Target: PqqD family protein from unclassified Sphingomonas (possibly a single domain of it)

Target sequence: MSDKVYRASEGVIFSEVEGETILLDTDSDKAFGLDAVAAHIWGLLQGDGKTRAQLIDAITQFYAVDRQLAGNDLDTLLDHLVDKKLVVCQLS

Starting minibinder sequence: QNRKNLTPKERRRRHAIILMLAREIYREQRAEERIGFGPIEVSEETIEAYMKANIPEEELERFLNQ

The two are predicted to dock like this:
């Protein structure tokens, strides 16, 4: 009940550039760039999305980083993506 | 603005042009200047110029995520 799920907003299209990603919000026609780590997280947010804990699990399984560092970097990224309305956060 | 009067086909063309331009801008930026996430500024003037250009639709389709 209290688990927040993050997922990519409707109407955002994207294109890959050498392991990085370009996003386009088709509502605002604004474009954004994601480095390789952010692009990986963007991929996890497709479809039904993921909770913060699921994202941290996926990041720590894929990268050799501790959970607290992964969580801090993830929170910073998610805050930016939500602020730009590229990601929505909903209770599941 | 122009997107209020665009047909669905023209809107799709506009989106493809923005992605094409954003990719070129992104490639030209130095890697150490990108920090995870950031806006890519695409000139409205350049978008409008490309909308008027005779670019084959097949070339533009490569930039759309299907």
């Amino acid at each position: 009940m209290s688990d927040k799920v993050y997922r990519a907003s409707e109407g955002v299209i994207f294109s890959e550039v050498e392991g990085e990603t370009i996003l386009l919000d088709t509502d605002s026609d604004k474009a954004f760039g994601l480095d390789a780590v952010a692009a990986h997280i963007w991929g996890l947010l497709q479809g039904d999305g993921k909770t913060r804990a699921q994202l941290i699990d996926a990041i720590t399984q894929f990268y050799a980083v501790d959970r607290q560092l992964a969580g801090n970097d993830l929170d910073t990224l998610l805050d930016h993506l939500v602020d730009k309305k590229l990601v929505v956060c909903q209770l599941s | 603005q122009n997107r209020k009067n665009l047909t669905p086909k023209e809107r799709r063309r506009r989106h493809a042009i923005i992605l094409m331009l954003a990719r070129e801008i992104y490639r030209e930026q130095r890697a150490e200047e990108r920090i995870g996430f950031g806006p890519i500024e695409v000139s409205e003037e350049t978008i409008e110029a490309y909308m008027k250009a005779n670019i084959p639709e097949e070339e533009l389709e490569r930039f759309l995520n299907q």

Nothing was measured in the laboratory; all structures and all effects on binding are model predictions.

## Candidate 1: H15→F

In the starting design, which served as the first template, binder H15 in helix 1 rested against target L24 and T26 and hydrogen-bonded to target D29. H15→F was predicted to be neutral and was not kept. Phenylalanine held the L24 and T26 contacts and reached target I13, which may have offset the lost hydrogen bond.

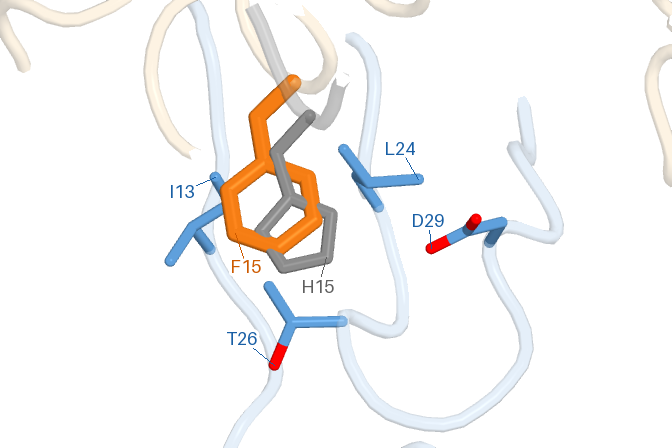
Binder edit H15→F, with the old side chain in gray, the new one in orange and target I13, L24, T26 and D29 in blue. Each close-up shows one of several predicted models, with close polar atoms joined by dashes; the text follows the consensus of the predictions, so the two can differ.

## Candidate 2: Y26→E

Binder Y26, in helix 1, lay against target E20, I22 and G33 and hydrogen-bonded to E20 and the L34 backbone. The calculation strongly disfavored Y26→E. Glutamate retained only the I22 contact. The likely cost was trading a broad ring for a negative charge on a largely nonpolar patch beside acidic E20.

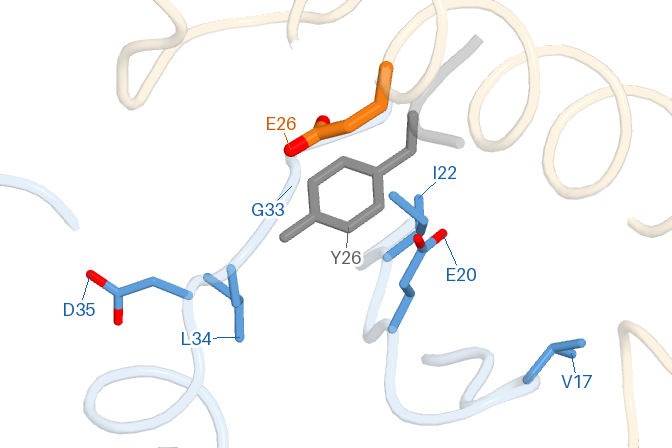
Binder edit Y26→E with target E20, I22, G33 and L34.

## Candidate 3: I40→R

Binder loop residue I40 contacted target I22, A31, F32 and G33, pairing its backbone with that of A31. I40→R was predicted to be strongly deleterious. Arginine merely grazed A31, and the backbone pairing disappeared. A long, charged side chain was probably unable to settle on this hydrophobic strand surface.

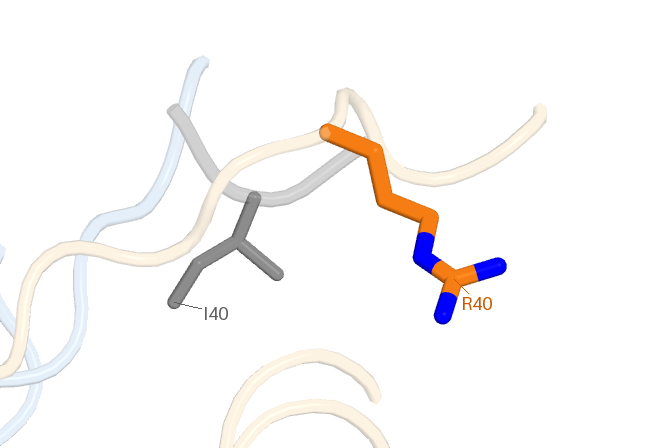
Binder edit I40→R, with the old binder overlaid on the new pose and no target residue near enough to draw.

## Candidate 4: I40→L

I40→L replaced the same isoleucine, which sat against target I22 and A31 through G33, with its isomer. This edit was disfavored by the calculation. Leucine reproduced all the contacts, so they did not explain the result. Isoleucine's β-branching may better suit the extended backbone needed to pair with a strand.

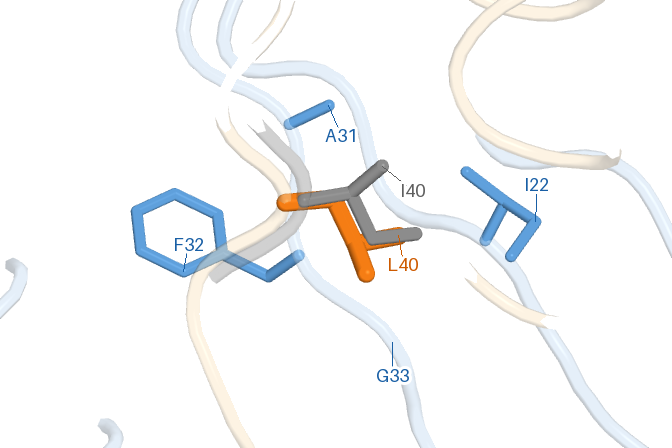
Binder edit I40→L with target I22, A31, F32 and G33.

## Candidate 5: R34→W

Binder loop residue R34 formed a salt bridge with target E20. The predicted effect of R34→W was neutral, and the template stayed unchanged. Tryptophan found no stable contact, while binder R23 gained a salt bridge with target E18. The R34 bridge thus appeared dispensable or readily compensated.

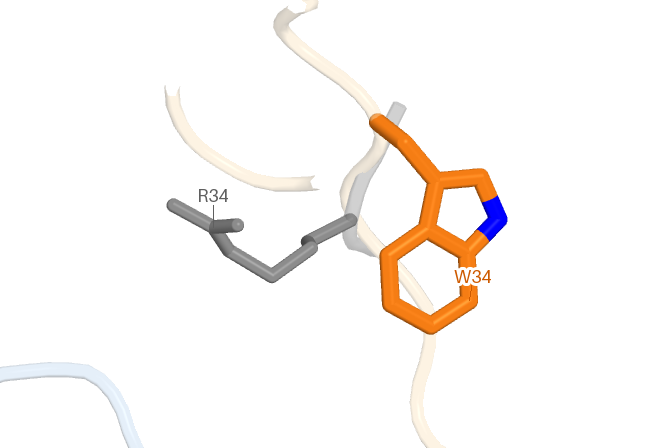
Binder edit R34→W, with the old binder overlaid on the new pose and no target residue within drawing range.

## Candidate 6: P39→I

Binder P39, in the same loop, leaned on target F32. The calculation was indifferent to P39→I, which was not retained. Isoleucine also met F32, suggesting that nonpolar contact mattered more here than proline's rigidity.

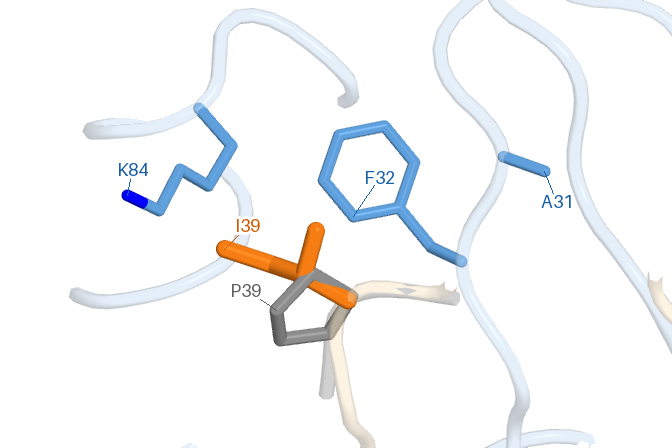
Binder edit P39→I with target A31, F32 and K84.

## Candidate 7: I18→M

Binder I18, in helix 1, touched target L24 and D29. I18→M was predicted to be deleterious. Methionine kept both contacts, but hydrogen bonds from binder Y26 to target L34 and from binder G36 to target D35 were lost. The more flexible side chain may have seated the helix less firmly, although the local contacts offered no explanation.

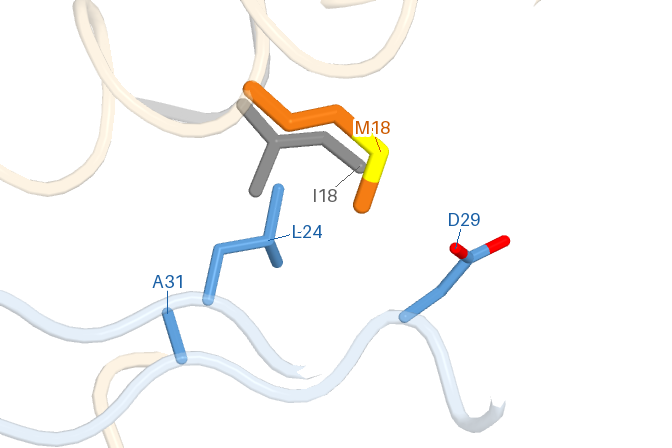
Binder edit I18→M with target L24, D29 and A31.

## Candidate 8: R27→F

Binder R27, in helix 1, made only glancing contact with target V17. R27→F was neither favored nor disfavored by the calculation and was set aside. The new ring settled against V17, while binder F37 lost contact with target F32 and L34. These changes may have canceled out.

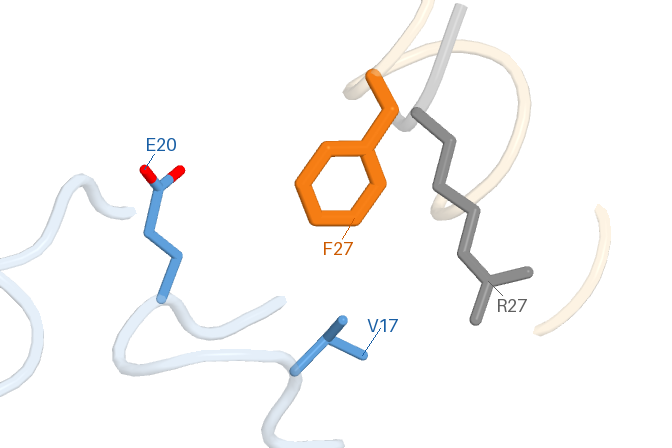
Binder edit R27→F with target V17 and E20.

## Candidate 9: F37→Y

Binder loop residue F37 nestled among target F32, L34 and L86 and the helical residues L77, H80, L81 and K84. F37→Y was favored by the calculation and became the new template. Tyrosine kept only the H80 contact, and the backbone hydrogen bonds from binder G36 and G38 to target D35 and G33 vanished. Its hydroxyl plausibly preferred a more exposed position, but the reduced contacts did not account for the gain.

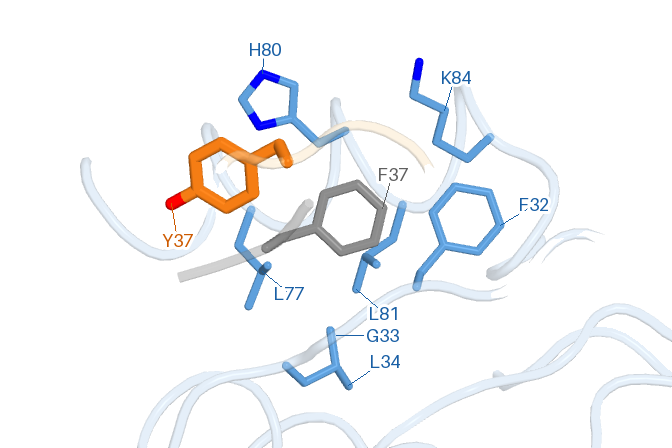
Binder edit F37→Y with target F32, L34, L77, H80, L81 and K84.

## Candidate 10: G38→M

In the new template, binder loop residue G38 only brushed target F32. The calculation strongly disfavored G38→M. Backbone hydrogen bonds to target G33 and D35 returned, but the methionine side chain gained no contact. The loop may depend on a backbone conformation that glycine adopts far more easily than other residues.

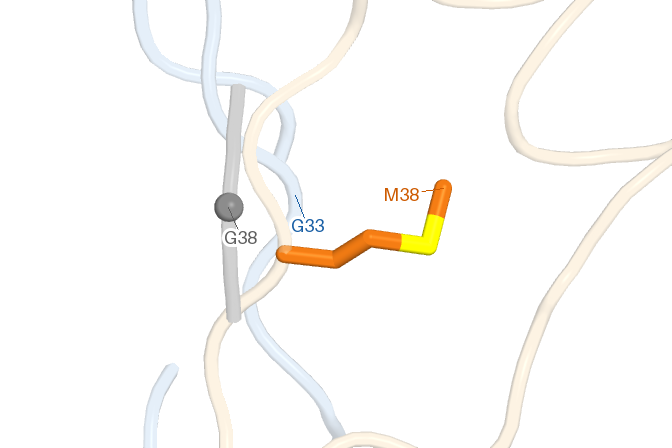
Binder edit G38→M near target G33, with the old binder overlaid on the new pose.

## Candidate 11: R30→Y

Binder R30, in helix 1, lay alongside target E20 and formed a salt bridge with it. R30→Y was predicted to be strongly deleterious. Tyrosine made no lasting contact; binder Y26 also lost its hydrogen bond to E20, and binder Y37 left target H80. Unlike R34 earlier, R30 seemed to provide an important countercharge for E20.

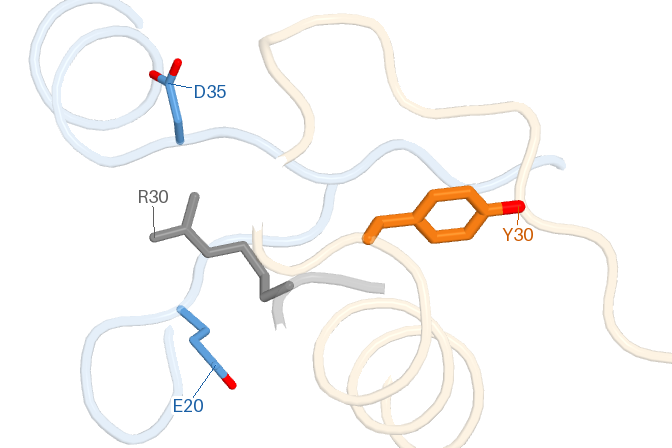
Binder edit R30→Y with target E20 and D35.

## Candidate 12: Y26→F

Binder Y26 now contacted target E20, I22 and G33 and still hydrogen-bonded to E20. Y26→F was predicted to be beneficial and joined F37→Y in the template. Phenylalanine sat against target I22, G33 and L34. Nearby, binder R23 gained a salt bridge with target E18 and a hydrogen bond to the V17 backbone, and binder R27 reached E20. Removing the hydroxyl probably let the ring fit the nonpolar patch while arginines served the acidic residues.

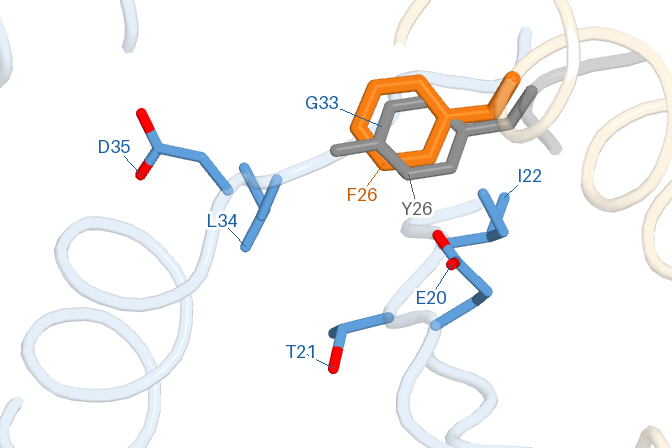
Binder edit Y26→F with target E20, I22, G33 and L34.

## Candidate 13: F63→Y

Binder F63, in helix 3, rested on target V17 and hydrogen-bonded through its backbone to target S15. F63→Y came out neutral in the prediction and was not adopted. Both interactions persisted, presumably because neither depended on the ring's tip, where the hydroxyl was added.

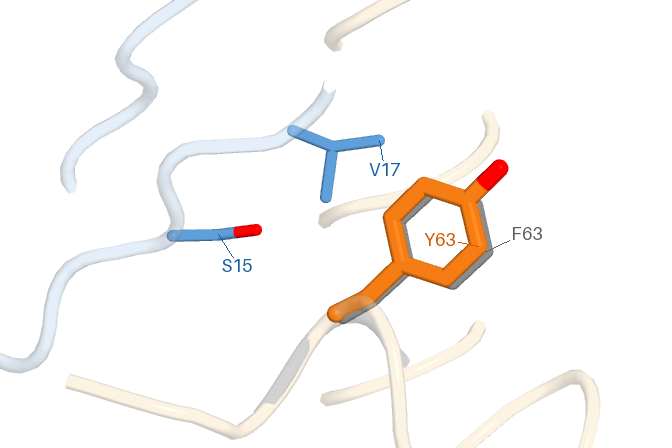
Binder edit F63→Y with target S15 and V17.

## Candidate 14: G38→M

G38→M was applied again, now in the template carrying F26, where binder G38 grazed target F32 and K84. It was once more strongly disfavored by the calculation. M38 formed a backbone hydrogen bond with target G33, but binder R23 lost its bonds to target V17 and E18, and binder R27 left target E20. A side chain here probably reshaped the loop, with effects reaching helix 1.

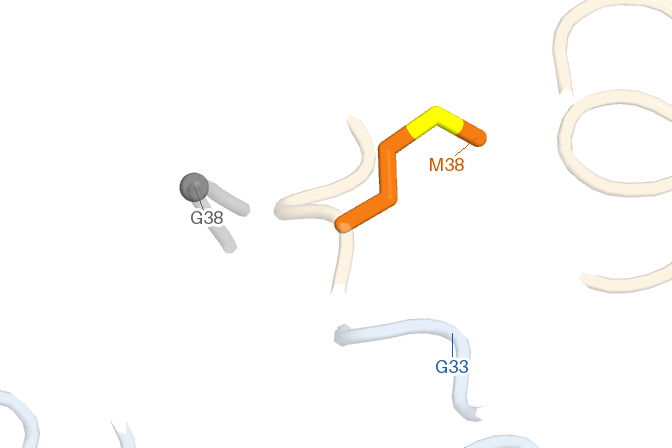
Binder edit G38→M near target G33, with the old binder superimposed on the new pose.

## Candidate 15: F26→I

Binder F26 covered target I22, G33 and L34. The predicted effect of F26→I was strongly deleterious. Isoleucine, like glutamate before it, reached only I22. Hydrophobicity alone therefore seemed insufficient: an aromatic ring was probably needed to span the flat surface over G33.

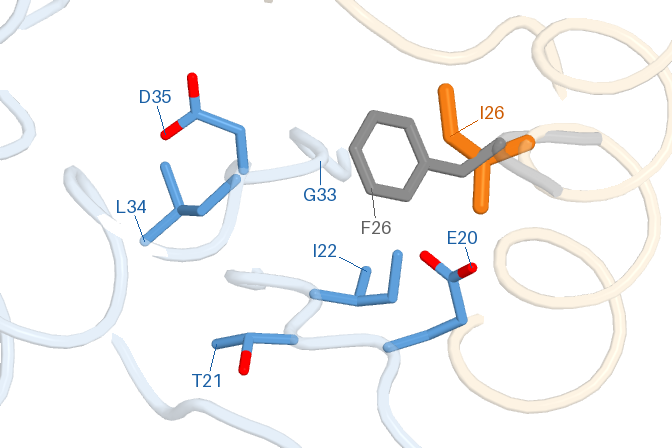
Binder edit F26→I with target I22, G33 and L34.

## Candidate 16: G38→I

G38→I placed a β-branched residue at the binder glycine that skimmed target F32 and K84. The calculation strongly disfavored it. As with methionine, the backbone bonded to target G33 while the same binder R23 and R27 interactions were lost. Similar results from differently shaped side chains supported a need for glycine, though small replacements were not tried.

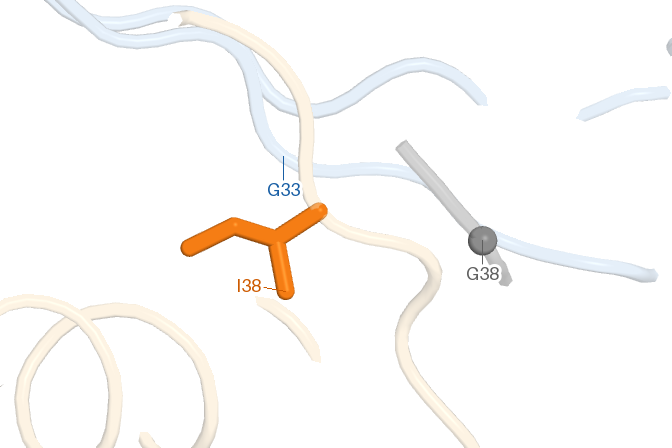
Binder edit G38→I near target G33, with the old binder overlaid on the new pose.

## Candidate 17: R14→W

Binder R14, in helix 1, formed a salt bridge with target D29. R14→W was predicted to be strongly deleterious. Tryptophan scarcely reached D29, the binder shifted on the target, and binder R23 and R27 lost interactions with target V17, E18 and E20. The charge pair likely helped hold the helix in position.

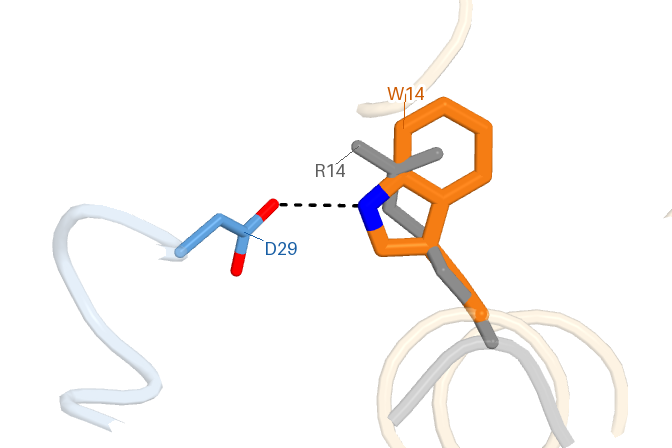
Binder edit R14→W with target D29.

## Final design and the target's preferences

The best design was candidate 12, carrying Y26→F + F37→Y. The calculation favored it over the starting design and modelled its interface with confidence.

Final sequence: QNRKNLTPKERRRRHAIILMLAREIFREQRAEERIGYGPIEVSEETIEAYMKANIPEEELERFLNQ

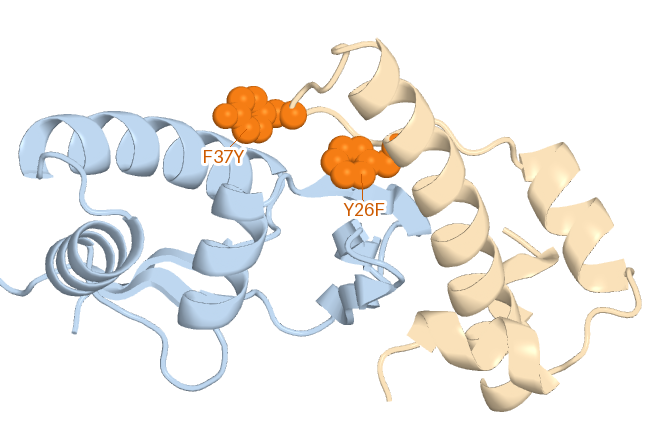
The final complex, with the target in pale blue, the binder in pale orange and the side chains that differ from the start as orange spheres.

The predictions favored a helix presenting nonpolar side chains to the target's strands, flanked by arginines facing its acidic residues. Binder position 26 needed an aromatic ring over target I22, G33 and L34, with phenylalanine preferred to tyrosine. Binder R14 and R30 were best kept as partners for target D29 and E20, and isoleucine was preferred to methionine at binder position 18. Binder L19, R23 and R62 also lined the interface but were never edited.

In the binder loop, the calculation favored tyrosine at position 37 beside target H80, glycine at 38, and isoleucine at 40, paired through its backbone with target A31. Binder positions 15, 27, 34, 39 and 63 each tolerated the one substitution tried, without predicted gain.

The edits predicted to be most harmful, and thus the ones to avoid, were removing the ring at binder position 26, putting a bulky residue at 38, placing arginine at 40, and exchanging R14 or R30 for an aromatic residue.